An exposed patch of arginines, acidic side chains and scattered hydrophobic groups poses a chemical problem: a binder has to make up for the water it strips from each polar group while still fitting the nonpolar surface. Here the patch belonged to a pyridoxamine 5'-phosphate oxidase N-terminal domain-containing protein from Actinomycetes, and the binder was a 119-residue nanobody.

Target sequence: MSRLDLLDDPAYLAFWRARHLCTVSTPRPDGTLHVTPMGIVLDADRAFAWGITSRTSVKARNIAAYDEGAPVAVCQIDGRHWASLEGVARVLDDPESVREAEERYAVRYKVPRANPQRVALRITLSRVLGRAPEEH

Starting nanobody, numbered sequentially: DVQLVESGGGLVQAGGSLRLSCAASGFTFSKYYMYWGRQAPGKGREWVSGIFSDGDYSAYAKSVKGRFTISRDNAKNTLYLQMNNLKPEDTALYYCAREGVSYSAGDYWGQGTQVTVSS

Co-folded model of the target and the binder:
Amino acid sequence: MSRLDLLDDPAYLAFWRARHLCTVSTPRPDGTLHVTPMGIVLDADRAFAWGITSRTSVKARNIAAYDEGAPVAVCQIDGRHWASLEGVARVLDDPESVREAEERYAVRYKVPRANPQRVALRITLSRVLGRAPEEH
Amino acid sequence: DVQLVESGGGLVQAGGSLRLSCAASGFTFSKYYMYWGRQAPGKGREWVSGIFSDGDYSAYAKSVKGRFTISRDNAKNTLYLQMNNLKPEDTALYYCAREGVSYSAGDYWGQGTQVTVSS
């Protein structure tokens, strides 16, 4: 089975469209884990995931310390249903990437407040997992 | 200096096949996720397919899934795209790319190889 097969599953995609906050795990420069909540948006067509944060956040600094991209994990939980994303993250600060991440965030959550320190987190997905609610 | 050189494009009839190659140099190829993109006339760039550094996992845009196969040979520093059952809407400049690093000016791109699919 492909580690990305759930990106073709309509129920899995619907679970990612519904509004759930996620936890995001990032590696500190010493390799230990840092976990905080944040909004994450699945971009199934490109096998990416997106987030927004400030360039000064711990998660942004953790990711940026890894020259070849940082291994990260994302999880969302709703009762007995859950979904996780695994991949390699990078921090992007070009206006087009930040705007794309903000627009995607706004669709799933809400229009984010203006933040001149905003950066995008782009996660290139290697594995997706979960047990989403069935669609009927 | 990162260098990506695509080859294998050309003119082909609908239903035909082409195999694209991308020769990579200036970086440790086996450490990087690589991908193919394409740009059709008058359209933005479209991600087509990506493959992880060890070749274990690959993903495809919906429009090409089942028809295109990405692969890599880390010993030869070469990325491939096998394109089968080509359609006129596959006509585009095809380029290979390496993901950029955090806070870079973007991903690294080759100059591309033209694929033209006639009806």

All structures and outcomes below came from prediction, with no affinity ever measured.

The first trial put serine in place of Asp56, a CDR2 residue with no steady target contact. Predicted affinity decreased sharply, and no reliable binding pose emerged. The contacts offered no explanation.

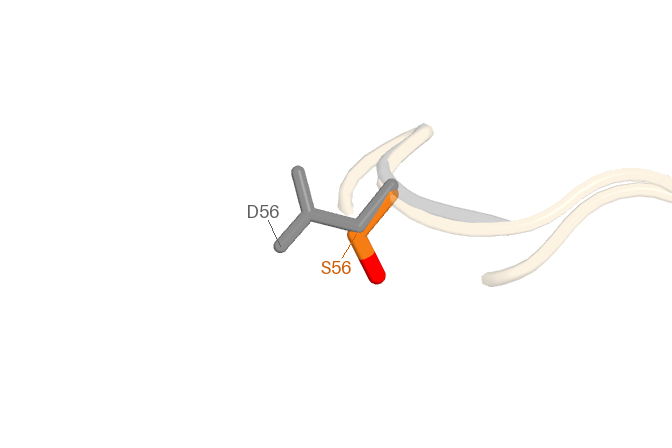
Serine (orange) in place of Asp56 (gray), with no target residue (blue in other close-ups) near enough to draw. The close-ups each come from a single predicted structure, whose polar contacts are dashed; the description keeps to bonds found in a majority of the models.

The second trial combined serine in place of Asp56 with isoleucine in place of Phe52, which lay against the target's Thr124, Leu125 and Ser126. The calculation strongly favored the pair, and it entered the working design. Ile52 met target Leu4, and the Ser56 backbone hydrogen-bonded to target Ser2. Binder Tyr33 gained contacts with target Arg46 and Phe48, and binder Asp54 a salt bridge to Arg3, while CDR1 packing against Glu68 and the hydrogen bond from binder Tyr57 to Arg3 disappeared. Since serine alone had fared badly, isoleucine made the difference in this background, perhaps because its smaller side chain let CDR2 settle against the target's N-terminus.

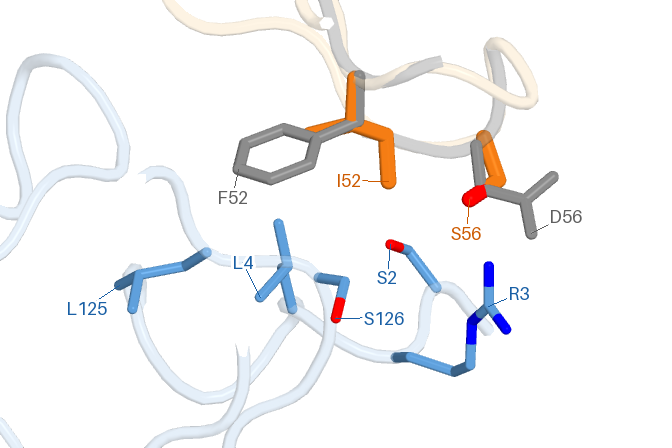
Isoleucine in place of Phe52 and serine in place of Asp56, with target Ser2, Arg3, Leu4, Leu125 and Ser126.

In CDR3, threonine went in place of Val101, which grazed target Asp67, Arg90 and Val91, and serine in place of Ala105, which had no regular partner. The changes were predicted to be harmless but brought no gain and were not kept. Thr101 brushed Asp67 and Arg90 and Ser105 stayed free, so both hydroxyls probably remained in water.

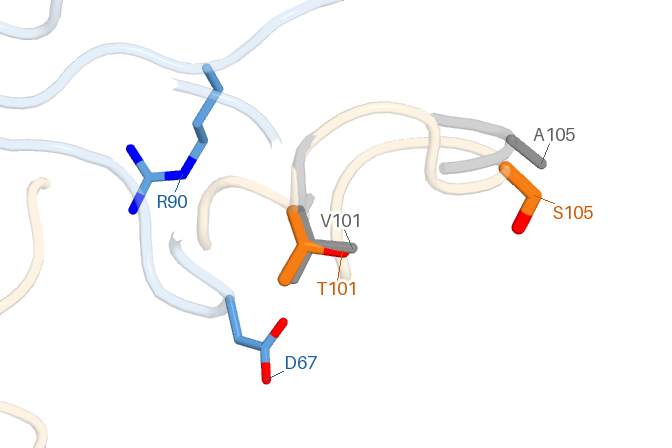
Threonine in place of Val101 and serine in place of Ala105, with target Asp67 and Arg90.

Next came leucine in place of Ile52, the partner of target Leu4, with threonine in place of Glu99. This CDR3 glutamate formed salt bridges with target Arg90 and Arg122 and a hydrogen bond with Thr124. The predicted effect was strongly negative. Leu52 still touched Leu4, but Thr99 offered only a hydrogen bond to Arg90, and binder Tyr57 lost its bond to target Asp8. The missing charge was the likelier cause, although neither change was tested alone.

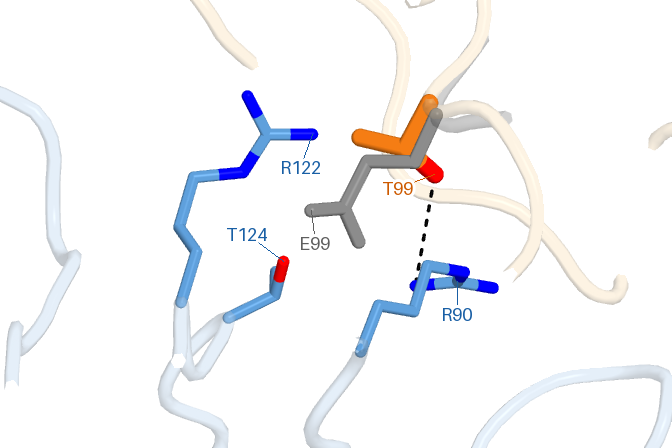
Threonine in place of Glu99, with target Arg90, Arg122 and Thr124.

Tryptophan was then tried in place of Tyr103, a CDR3 residue that rested on target Arg55, Ala64, Val91, Asp93 and Val119 and paired backbone to backbone with Val91. Predicted affinity decreased. Tryptophan kept all the same contacts, leaving the reason unclear.

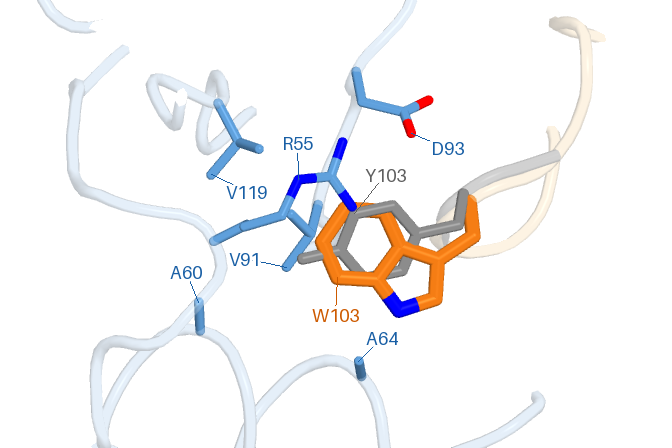
Tryptophan in place of Tyr103, with target Arg55, Ala64, Val91, Asp93 and Val119.

Phenylalanine in place of Tyr57 altered a CDR2 residue that lay among target Ser2, Leu4, Leu7 and Ala47 and hydrogen-bonded to Asp8. The calculation strongly disfavored it and gave no dependable complex. Phenylalanine lacks only the hydroxyl, which suggested that the bond to Asp8 mattered.

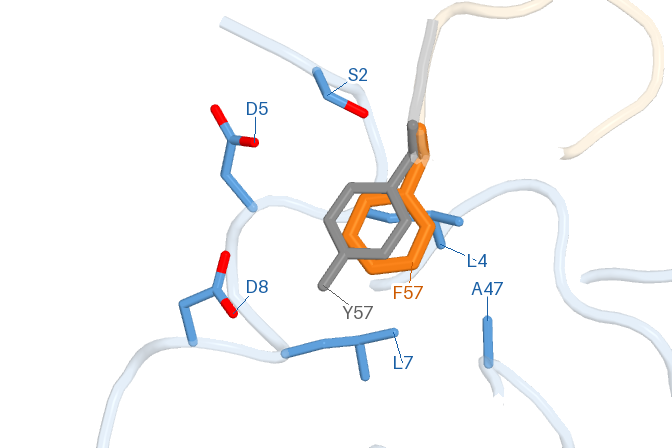
Phenylalanine in place of Tyr57, with target Ser2, Leu4, Leu7, Asp8 and Ala47.

Lysine in place of Tyr57 faced the same surroundings. It was predicted to be very harmful, and the binder's placement became uncertain. Lysine could in principle pair with Asp8, but its flexible chain was probably a poor substitute for a ring beside the target's leucines.

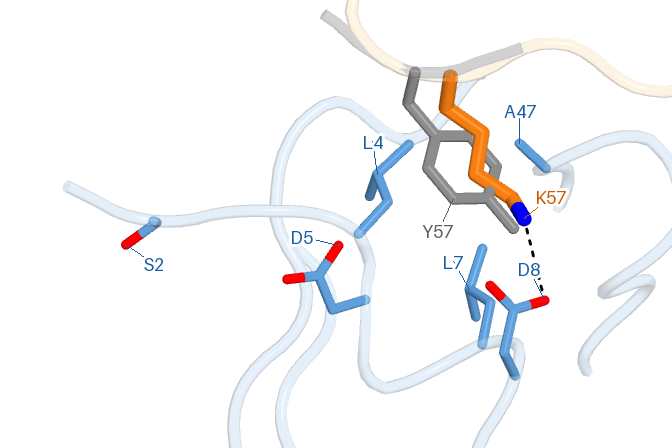
Lysine in place of Tyr57, with target Ser2, Leu4, Leu7, Asp8 and Ala47.

Another trial placed serine in place of Glu99, the partner of target Arg90, Arg122 and Thr124. Predicted affinity decreased steeply, with no convincing pose. A short, neutral side chain presumably could neither span the arginines nor offset their charge.

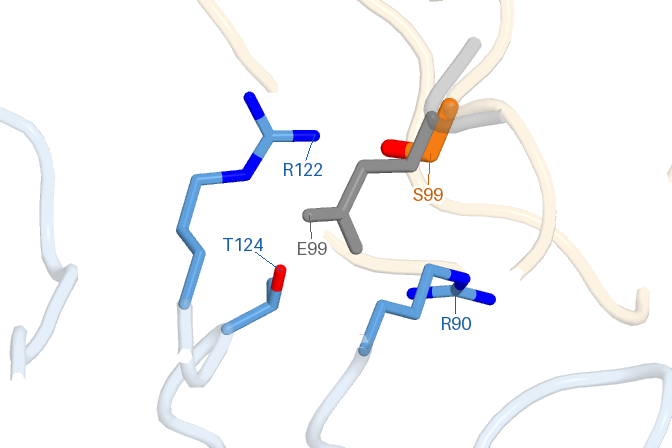
Serine in place of Glu99, with target Arg90, Arg122 and Thr124.

Proline in place of Glu99 set a nonpolar ring opposite the same arginines. The predicted effect was severely negative, and the complex could not be modelled reliably. Like threonine and serine, proline lacks a carboxylate, and it may also have strained the base of CDR3.

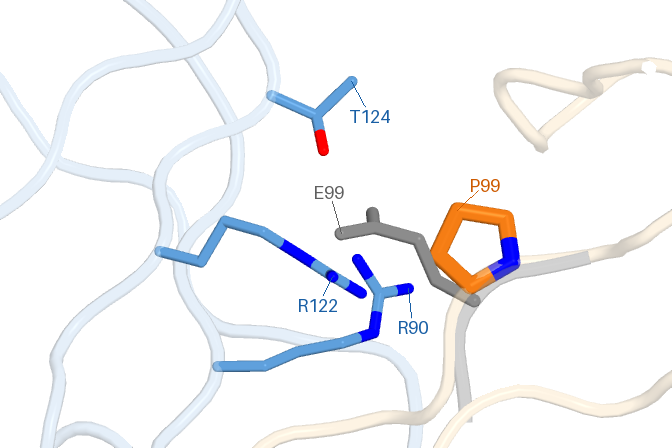
Proline in place of Glu99, with target Arg90, Arg122 and Thr124.

Tryptophan in place of Ser102 came together with arginine in place of Tyr103. The serine touched target Ala64 and Val91 and hydrogen-bonded to the Val91 backbone, beside the patch covered by the tyrosine. This combination was heavily disfavored by the calculation. Trp102 took over much of that patch, Arg103 found no lasting partner, and the hydrogen bonds to Val91 vanished, as did the one from binder Gly100 to target Arg90. The loop seemed to have shifted, at a cost that new packing by binder Tyr32 did not repay.

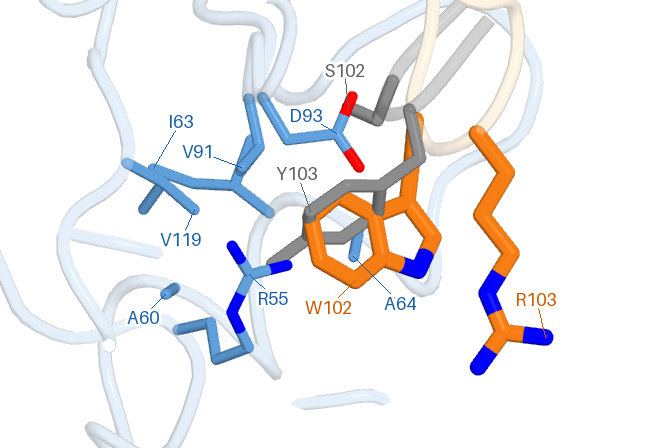
Tryptophan in place of Ser102 and arginine in place of Tyr103, with target Arg55, Ala64, Val91, Asp93 and Val119.

Glycine in place of Ala105 removed a CDR3 methyl group that made no steady target contact. The change was predicted to be helpful and joined the working design. Gly105 also stayed clear of the target, while binder Glu99 lost its packing against Arg122, keeping the salt bridge, and Tyr103 left target Val119. These contacts did not explain the gain; glycine may have eased the loop's turn.

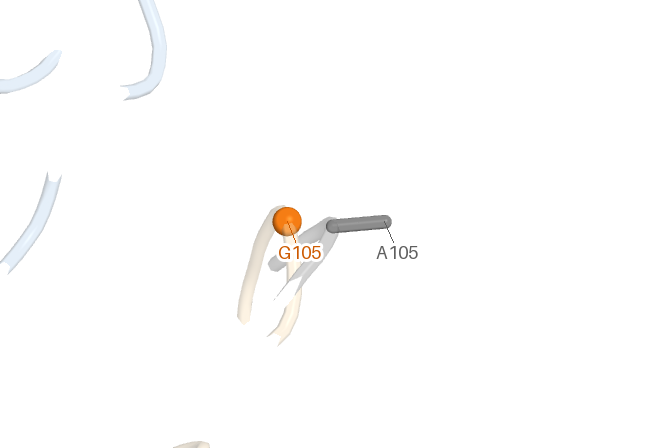
Glycine in place of Ala105, with no target residue near enough to draw.

Leucine was next put in place of Gly100, whose backbone hydrogen-bonded to target Arg90. Predicted affinity decreased greatly, and no trustworthy pose remained. There may have been no room for a side chain at this point in CDR3.

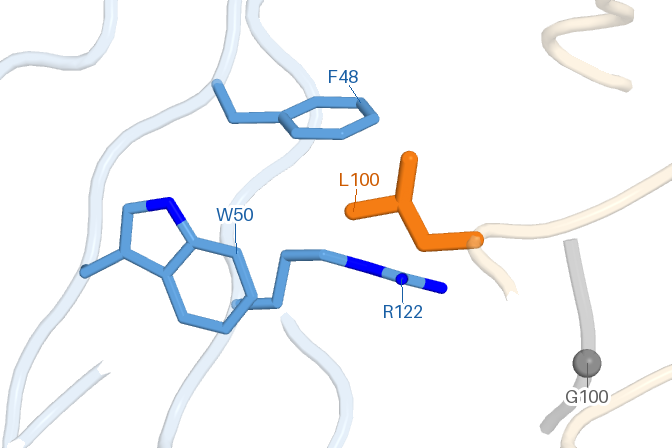
Leucine in place of Gly100, with target Phe48, Trp50 and Arg122.

Leucine in place of Gly100, the Arg90 partner, was also paired with tryptophan in place of Tyr103, which now lay on target Ala64, Val91 and Asp93. The calculation strongly disfavored the pair and settled on no clear arrangement. Leucine alone had been enough for such a result.

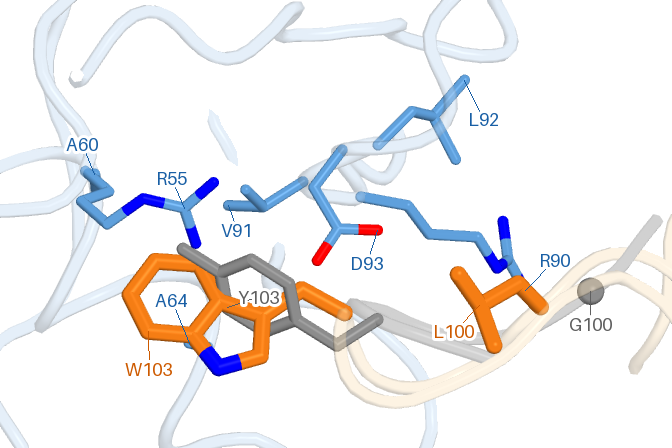
Leucine in place of Gly100 and tryptophan in place of Tyr103, with target Arg55, Ala64, Arg90, Val91 and Asp93.

Serine in place of Gly100 brought a smaller side chain to the same Arg90 contact. It was predicted to be very harmful. The backbone bond survived, but binder Tyr33, Ser56 and Tyr57 lost their hydrogen bonds to target Arg46, Ser2 and Asp8, respectively. Together with the leucine result, this suggested that even a small side chain here disturbed how the nanobody sat.

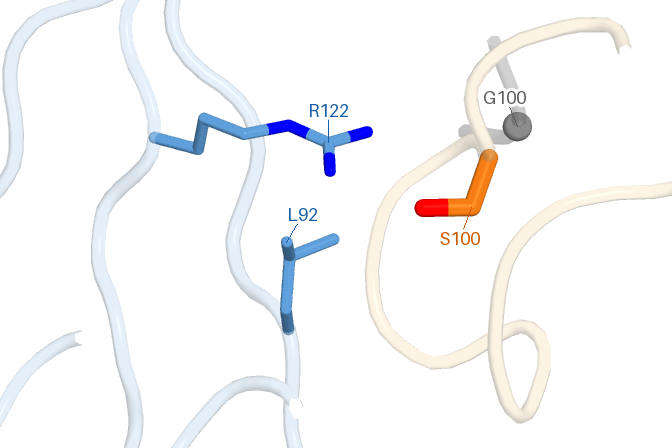
Serine in place of Gly100, with target Leu92 and Arg122.

Arginine in place of Tyr33 was tried with tryptophan in place of Tyr103. In CDR1, Tyr33 touched target Phe48 and Thr124 and hydrogen-bonded to the Arg46 backbone, while Tyr103 covered the patch around target Val91. The predicted effect was strongly negative. Arg33 bonded to the backbones of target Arg46, Ala47 and Leu125, and Trp103 added target Arg55 and Val119, but the CDR2 bonds to Ser2 and Asp8 were lost. Local gains may have displaced CDR2, though arginine's share could not be separated from that of tryptophan, already disfavored alone.

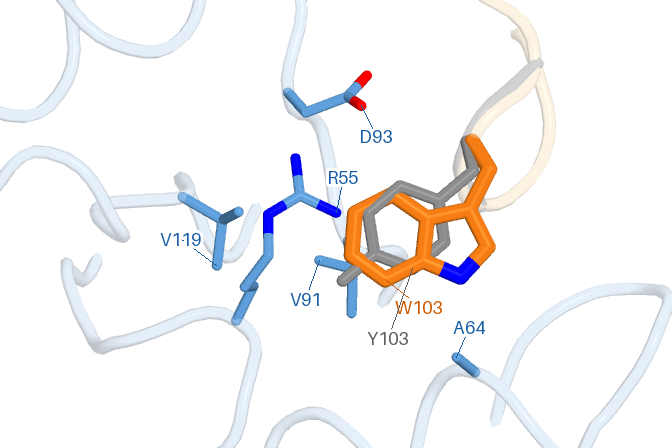
Tryptophan in place of Tyr103, with target Arg55, Ala64, Val91, Asp93 and Val119.

The best design overall carried isoleucine in place of Phe52, serine in place of Asp56 and glycine in place of Ala105. Its interface was modelled with confidence, and the calculation greatly favored it over the start.

Final sequence: DVQLVESGGGLVQAGGSLRLSCAASGFTFSKYYMYWGRQAPGKGREWVSGIISDGSYSAYAKSVKGRFTISRDNAKNTLYLQMNNLKPEDTALYYCAREGVSYSGGDYWGQGTQVTVSS

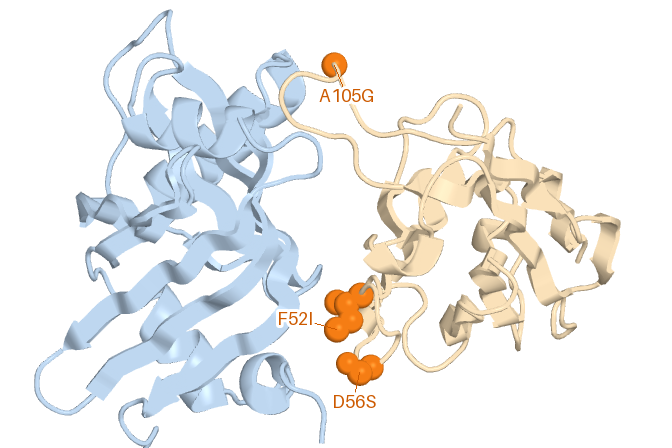
The final complex, with the target pale blue, the binder pale orange and side chains that differ from the start as orange spheres.

For this target, the predictions favored a binder with a carboxylate at position 99 facing Arg90 and Arg122, and a tyrosine at 57 supplying both a ring for the N-terminal leucines and a hydroxyl for Asp8. They preferred aliphatic Ile52 alongside Ser56, and glycine at both 100 and 105. Small Ser102 and aromatic Tyr103 held the target strand at Val91, and Tyr33 covered target Phe48, although positions 33 and 102 were never varied alone. The predictions argued against neutral residues at 99, side chains at 100, phenylalanine or lysine at 57, tryptophan at 103, and Ser56 while Phe52 remained.